Mutations in a minibinder against a DUF4468 domain-containing protein

The target was a DUF4468 domain-containing protein from Bacteroidota.

Target sequence: MKSIPLVALILLSSGLFAQDLAELDRRNGFKDLKLGTPIDSVQGAVFKKEIKEKNEFPAKLYEVENDAYKTIGEVRVKKIEVKTYKDKVYEIIVITQKDIRLMKGMEKSFGKPAYMTPTDSYNWNTKTLSLTFRDHSKNELRLTYRCYPLLQQMRLDKGKKIDDIAADF

Starting binder sequence: ETQVARGMRENLEALEGVKESNGPGVDLQALVDEFEAALKKVDAQGREITDDEIIDAFEEAAYIVLNSQ

Predicted structure:
């Protein structure tokens, strides 16, 4: 990454802070699947594997199999995954068929997204969460909700571990 | 009209909408500064930066700016 005109990229990224952030905050997730909730409350969650968020933070990946989540209007949902930290949902990933009506519906609900050229992705951001829309594969779309409070907790927990190590010297 | 030209037009329209709202919007300079700072931290690792890392950097910047206003 070198001499990229960063100002142009950021202007693209910031076009949406006039969005209806209250609606996105109120929904706080996909249908009744909410960020910040215990994994035990997620109906249809099936453990898949242990992962490391950002190659540092132990987390767990689940797939959600629930008929209530099979569509977004007429758009077919192919897969739902969730990631948990200390057994709470910090990320929801919704994979759909490619359908131009999905972005139109999201814009109607939340306003225009910020577009990020380097990643070809669209973002909505509130004080407590982000929602990212991007291609998943040739014929699939990916929606990703992420929980800022839990992501911040990961950082704080890392700081405590470093402090504990320092205290023992 | 090329994809690049269309993308630029859409981004200018989005920026124009922010200006026309005439409300206290996001502090764009603060967002630029925080995004650049977050990217520099990731770039300091010396390896190729992934799309997820770029998105994470933007999320961090947005979090900081939105919660400082």
């Amino acid at each position: 990454m070198k001499s990229i005109p960063l100002v142009a990229l950021i202007l693209l990224s910031s076009g949406l802070f006039a969005q209806d952030l209250a609606e996105l905050d109120r929904r706080n997730g996909f249908k009744d699947l909410k960020l910040g909730t215990p994994i035990d409350s997620v109906q249809g969650a099936v453990f898949k594997k242990e992962i490391k968020e950002k190659n540092e933070f132990p987390a767990k990946l689940y797939e959600v199999e629930n008929d209530a989540y099979k569509t977004i209007g007429e758009v077919r949902v192919k897969k739902i995954e969730v990631k948990t930290y200390k057994d709470k949902v910090y990320e929801i990933i919704v994979i759909t068929q490619k359908d131009i009506r999905l972005m139109k519906g999201m814009e109607k609900s939340f306003g225009k997204p910020a577009y990020m050229t380097p990643t070809d992705s669209y973002n909505w951001n509130t004080k407590t969460l982000s929602l990212t829309f991007r291609d998943h594969s040739k014929n699939e779309l990916r929606l990703t909700y992420r929980c800022y409070p839990l992501l911040q907790q990961m950082r704080l927990d890392k700081g405590k571990k470093i402090d504990d190590i320092a205290a023992d010297f | 009209e090329t994809q690049v030209a269309r993308g630029m037009r859409e981004n200018l329209e989005a920026l124009e909408g922010v200006k026309e709202s005439n409300g206290p919007g996001v502090d764009l300079q603060a967002l630029v500064d925080e995004f650049e700072a977050a990217l520099k931290k990731v770039d300091a690792q010396g390896r190729e930066i992934t799309d997820d890392e770029i998105i994470d950097a933007f999320e961090e910047a947005a979090y900081i700016v939105l919660n400082s206003q």

All structures and binding outcomes described here were computed by a predictive model, and none was measured.

1. The L31M+R47K variant was expected to bind on par with the parent sequence, here the starting binder. Binder L31, in helix 2, had grazed target I10, whereas M31 found no lasting partner, and loop position 47 had none as arginine or lysine. Although the binder shifted on the target, these conservative exchanges appeared to remove nothing important. Neither was kept.

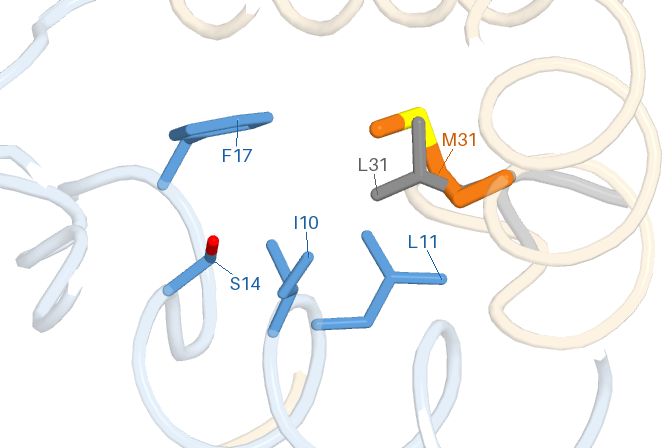
L31M with target I10, L11, S14 and F17, showing the old side chain in gray, the new one in orange and target residues in blue. Throughout, dashed lines are the polar contacts of just the one model drawn; only those that persist from model to model count as bonds in the text.

2. In the E36H variant, predicted recognition of the target was intact. This helix 2 position made no stable contact with either side chain, which suggested that its negative charge was dispensable. The parent sequence was retained.

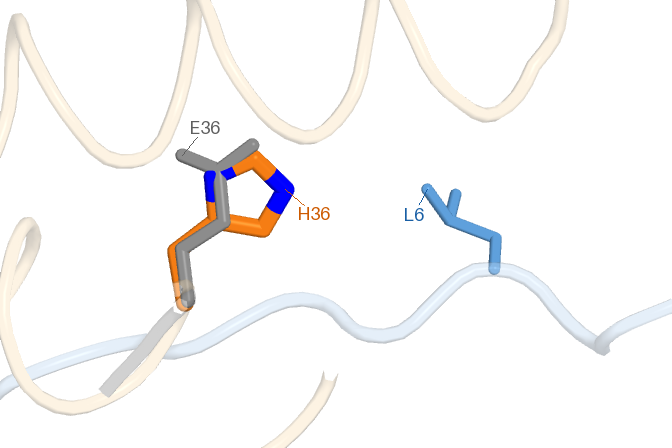
Binder mutation E36H with target L6.

3. Introducing D43E into the binder left its computed affinity essentially unchanged. Neither acid engaged the target from this site in helix 2. Elsewhere, binder F35 gained hydrophobic contact with target L6 and L9, but without evident benefit, and the mutation was set aside.

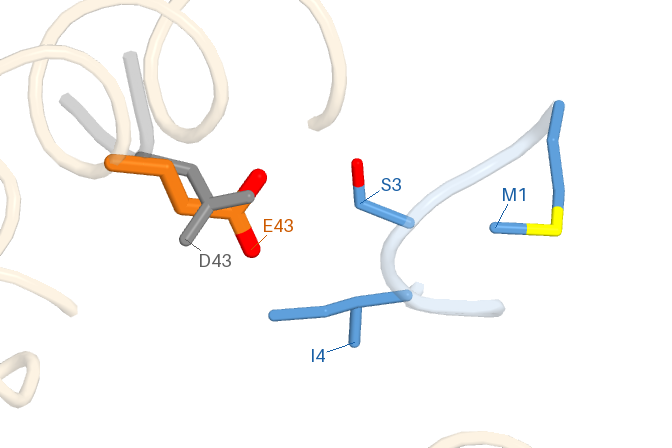
D43E with target M1, S3 and I4.

4. The L15A+V18I variant was predicted to bind about as well as the parent sequence. In helix 1, binder L15 had rested against target L11 and binder V18 had brushed target S14. Neither replacement maintained a contact, so those interactions probably contributed little. The pair was not adopted.

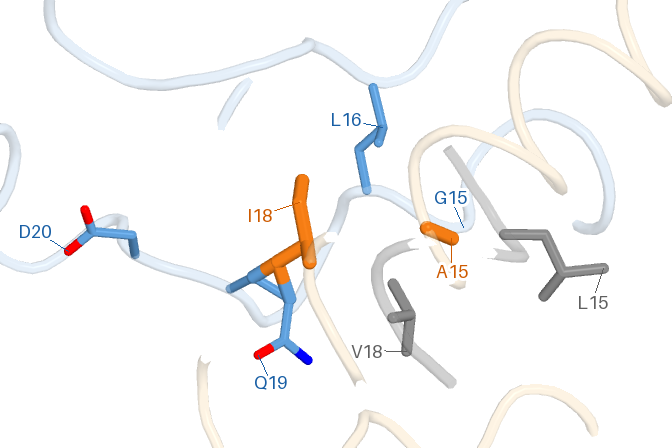
L15A+V18I with target G15, L16, Q19 and D20, the old binder superimposed on the new pose.

5. In the D43L variant, modelled recognition was preserved. Leucine reached just far enough to touch target K2, where aspartate had had no regular partner. Position 43 thus seemed indifferent to the choice between an acid and a hydrocarbon, and D43 remained.

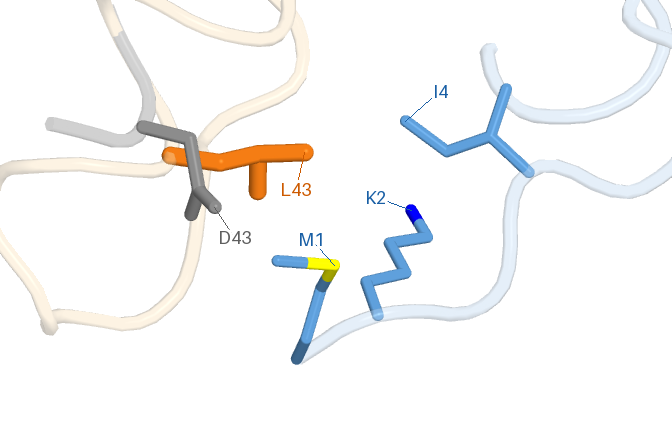
D43L with target M1, K2 and I4.

6. Introducing L28Y had no clear effect on predicted affinity. From helix 2, leucine had skimmed target I10, L11 and S14, while the larger tyrosine lay against target L12. Exchanging glancing contacts for aromatic packing apparently offered no net gain, and the mutation was dropped.

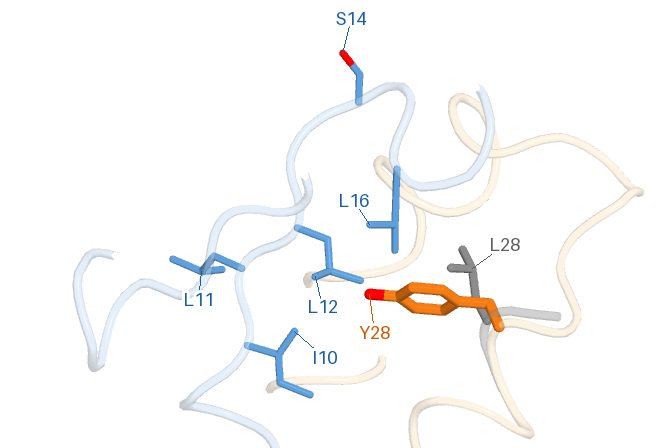
L28Y with target I10, L11, L12, S14 and L16.

7. The L28S variant was expected to match the parent sequence in binding. The small, polar serine gave up the light contacts of leucine, and the binder changed position. Together with the tyrosine result, this implied that packing at position 28 was optional. Leucine stayed.

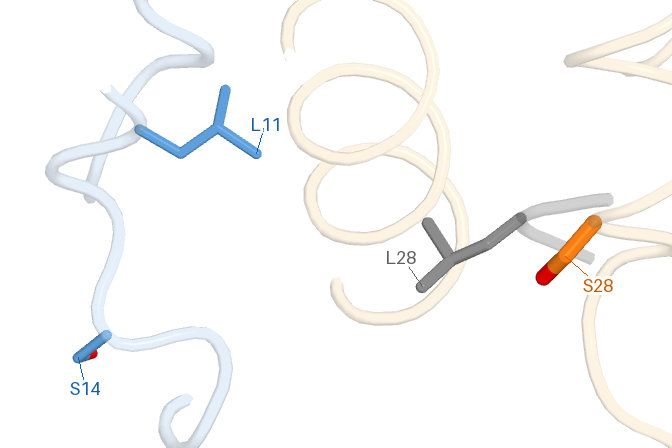
L28S with target L11 and S14.

8. In the L66Y variant, predicted recognition was far poorer, and the mutation was rejected. Binder L66, in helix 3, had nestled against target N125, T126 and K127, where a strand runs into a loop. With tyrosine the binder could not be placed reliably, leaving its contacts unknown. The long, rigid aromatic side chain may have been too large for this site.

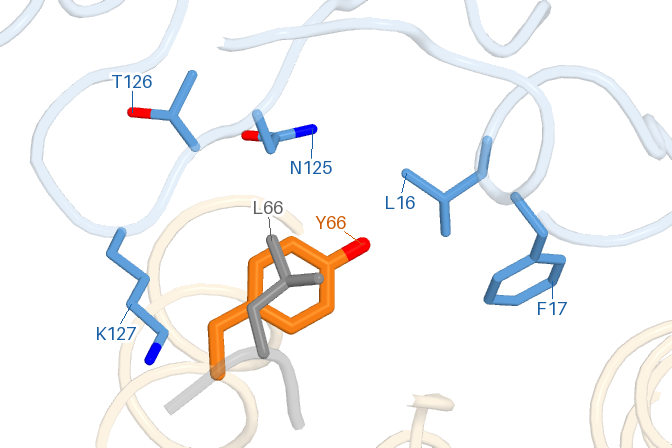
L66Y with target L16, F17, N125, T126 and K127.

9. Introducing N67E decreased computed affinity. Binder N67, in helix 3, had leaned on target K127 and hydrogen-bonded to its backbone, whereas the variant gave no dependable arrangement. An amide can donate a hydrogen bond and a carboxylate cannot, so loss of a donor was one plausible cause. Asparagine was kept.

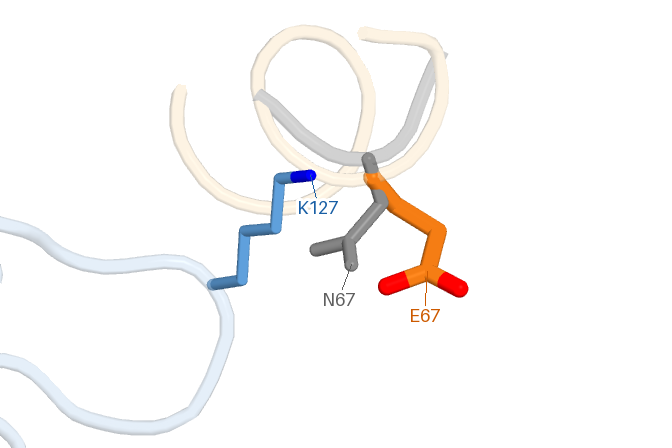
Binder mutation N67E with target K127.

10. The I55D+S68R variant was predicted to bind more weakly than the parent sequence and was discarded. In helix 3, I55 had packed against target T119 and R134, while S68 had no persistent contact. The mutant complex was too uncertain to interpret. Placing a charge at a hydrophobic packing position was the likelier cause, but the two mutations were not tested separately.

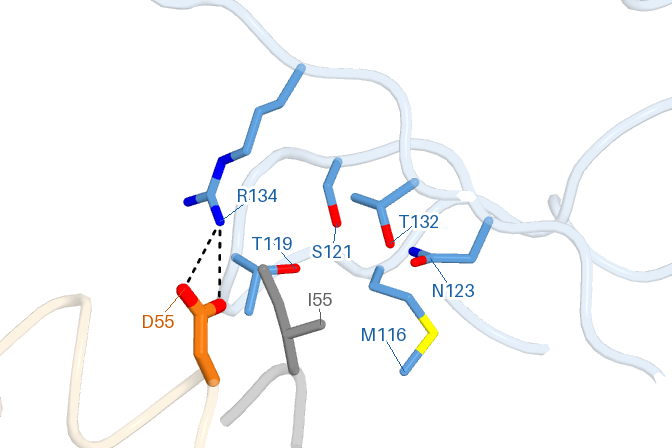
I55D with target M116, T119, S121, N123, T132 and R134.

11. In the A14I variant, modelled recognition was about the same. Alanine in helix 1 had made no sustained contact, and isoleucine only grazed target A114, Y115 and M116. The binder also moved, and its D51 stopped packing against target R134. Small gains and losses may have cancelled, and A14 was retained.

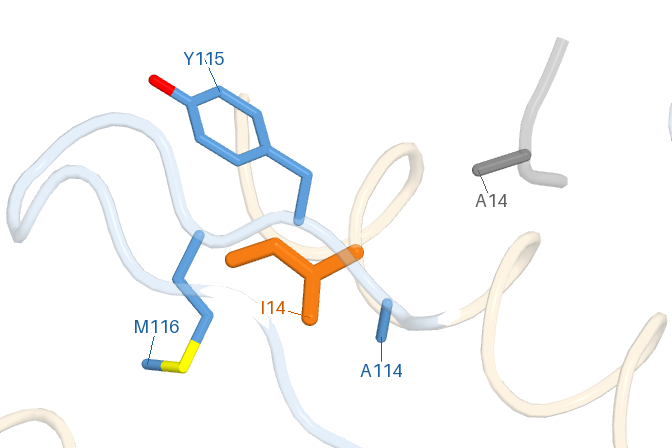
A14I with target A114, Y115 and M116, the old binder superimposed on the new pose.

12. Introducing I55V lowered predicted affinity, so isoleucine stayed. No trustworthy pose emerged to show what became of the packing against target T119 and R134. Valine is also hydrophobic and branched but has one carbon fewer, which suggested that the site needed the full reach of isoleucine. The earlier aspartate had lacked that nonpolar bulk as well.

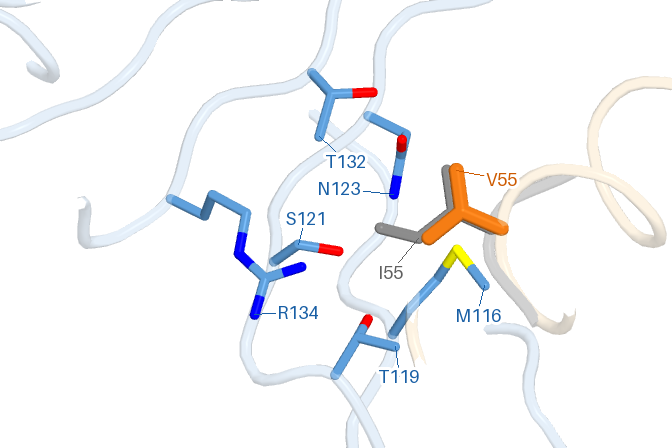
I55V with target M116, T119, S121, N123, T132 and R134.

13. The E59Q variant was expected to bind more strongly than the parent sequence, and it became the new parent. In helix 3, glutamate had packed against and hydrogen-bonded to target S130 and formed a salt bridge with target R146. Glutamine kept the S130 interactions, hydrogen-bonded to target T132 and R146, and met target Y148 through packing and a backbone hydrogen bond. Binder D56 also gained a salt bridge to target K54. An amide, able both to donate and to accept hydrogen bonds, apparently suited this hydroxyl-rich patch well enough to outweigh the lost charge pairing.

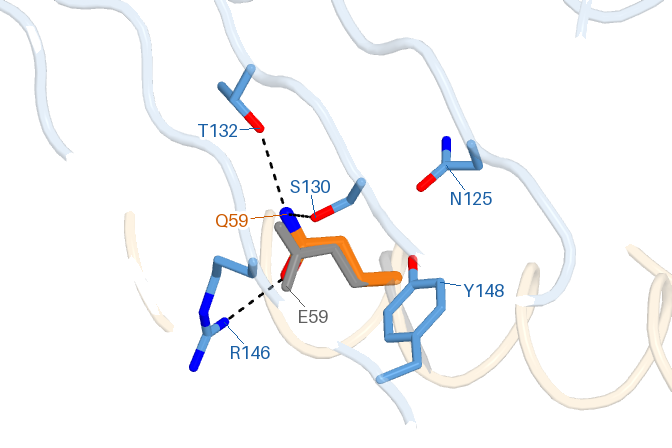
E59Q with target N125, S130, T132, R146 and Y148.

14. In the F35V variant, predicted recognition was poorer. In the parent sequence, this helix 2 phenylalanine only brushed target M116, and valine held no contact at all. The binder shifted, and its E60 gained packing and a salt bridge with target R155. These contacts did not explain the decline, although the ring may have supported the binder's own fold. F35 was kept.

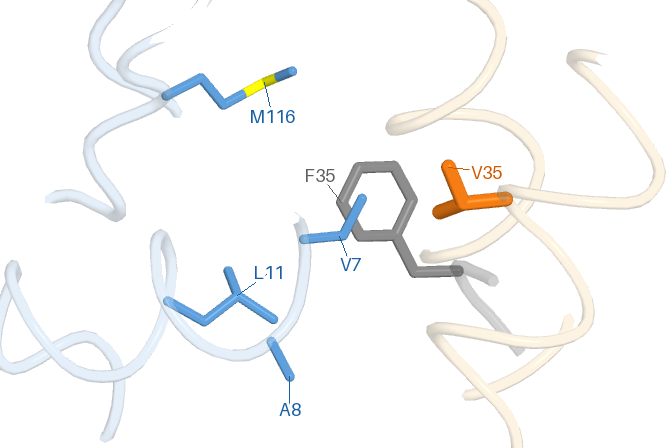
F35V with target V7, A8, L11 and M116.

15. Introducing D52E left computed affinity much as it was. Both acids formed a salt bridge from helix 3 to target R134, whose flexible side chain presumably accommodated the difference in length. The parent sequence kept aspartate.

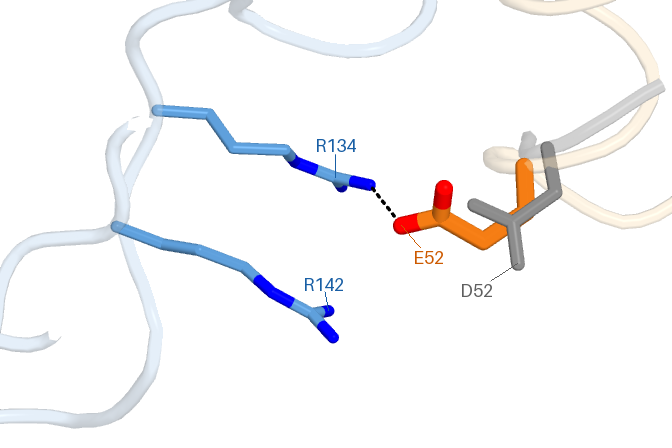
D52E with target R134 and R142.

16. The S21Q variant was predicted to bind far more strongly than the parent sequence and was carried forward. Serine in helix 1 had no lasting partner, whereas glutamine hydrogen-bonded to the target backbone at K112, N123 and N125. The binder settled into a new position, with its E10 and N11 against target P118 and its N22 bonded to the backbone of target N125. The longer side chain probably reached main-chain groups that serine could not, anchoring helix 1 to the target alongside helix 3.

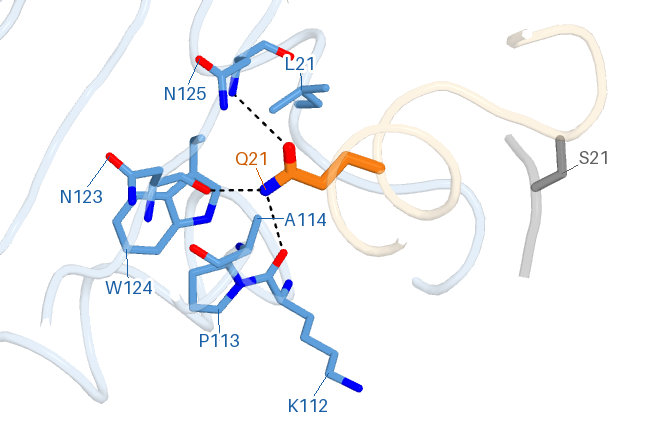
S21Q with target K112, P113, A114, N123, W124 and N125, the old binder superimposed on the new pose.

17. In the Q59N+Y63F variant, modelled recognition was better, and both mutations entered the parent sequence. The shorter amide at position 59 gave up its hydrogen bond to target R146, kept those to S130 and T132, and added others to N123 and N125. One turn along helix 3, phenylalanine preserved the packing of tyrosine against target Y148 and Q152 and extended it to K127 and P149. Elsewhere, binder D52 gained a salt bridge to target R142 and binder I55 met target S121, although binder F58 left target N123 and binder K41 approached the like charge of target R155. A closer fit of helix 3 was a reasonable inference, but neither mutation could be credited alone.

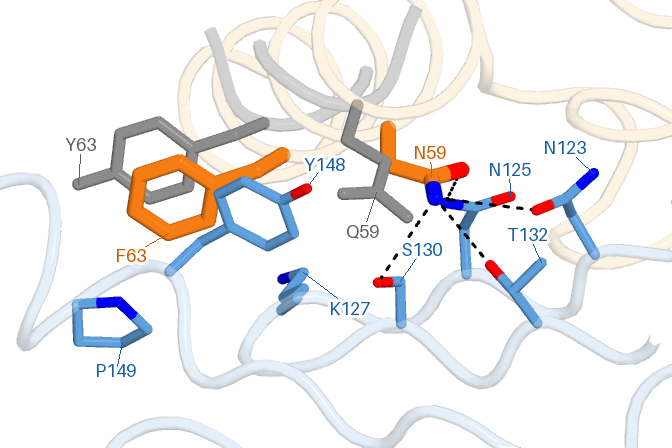
Q59N+Y63F with target N123, N125, K127, S130, T132, Y148 and P149.

18. Introducing L66I left predicted affinity essentially unchanged. Isoleucine covered target N125, T126 and K127 as leucine had, and binder K41 no longer lay close to target R155, without clear benefit. Set beside the tyrosine result, this suggested a site suited to aliphatic residues of about leucine's size. L66 was retained.

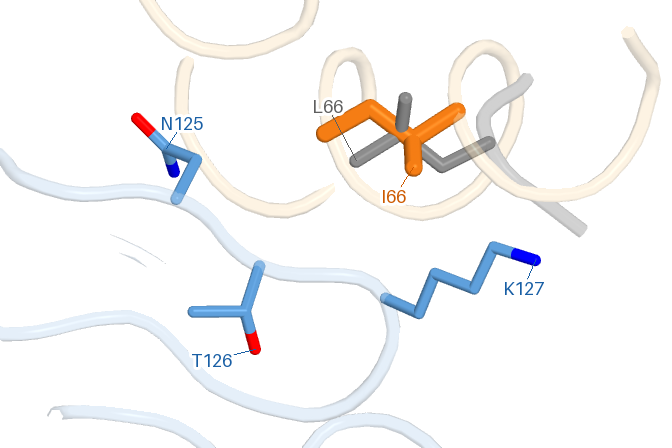
L66I with target N125, T126 and K127.

The best design overall was variant 17, which carried S21Q+E59N+Y63F relative to the starting binder. It was predicted to bind far better than that sequence, and its interface was modelled with confidence.

Final binder sequence: ETQVARGMRENLEALEGVKEQNGPGVDLQALVDEFEAALKKVDAQGREITDDEIIDAFNEAAFIVLNSQ

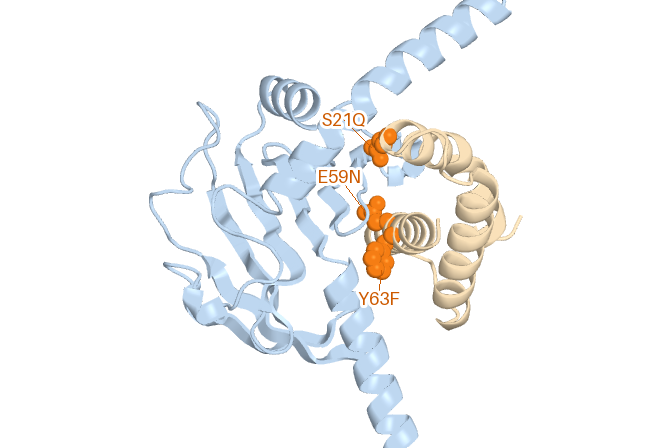
The final complex, with the target in pale blue, the binder in pale orange and the side chains that differ from the start as orange spheres.

The predictions favored a binder that laid helix 3 across the target's strands and secured helix 1 through glutamine at position 21, which bonded to the target backbone with support from binder N22. At binder position 59 they favored a neutral amide facing target S130 and T132. Packing came from isoleucine at 55 against target M116, T119 and their neighbours, phenylalanine at 58 against target A114 and M116, an aromatic ring at 63 against target Y148, and leucine or isoleucine at 66. Binder N67 held the backbone of target K127. Acids at binder positions 51, 52, 56 and 60 complemented target K54, R134, R142, R146 and R155, although only position 52 was varied, and it accepted either acid.

The predictions disfavored a smaller side chain at binder position 55, tyrosine at 66, glutamate at 67 and valine in place of F35. They were largely indifferent to the mutations tried at binder positions 14, 15, 18, 28, 31, 36, 43 and 47, and gave little reason to pursue contacts with the target's hydrophobic N-terminal segment.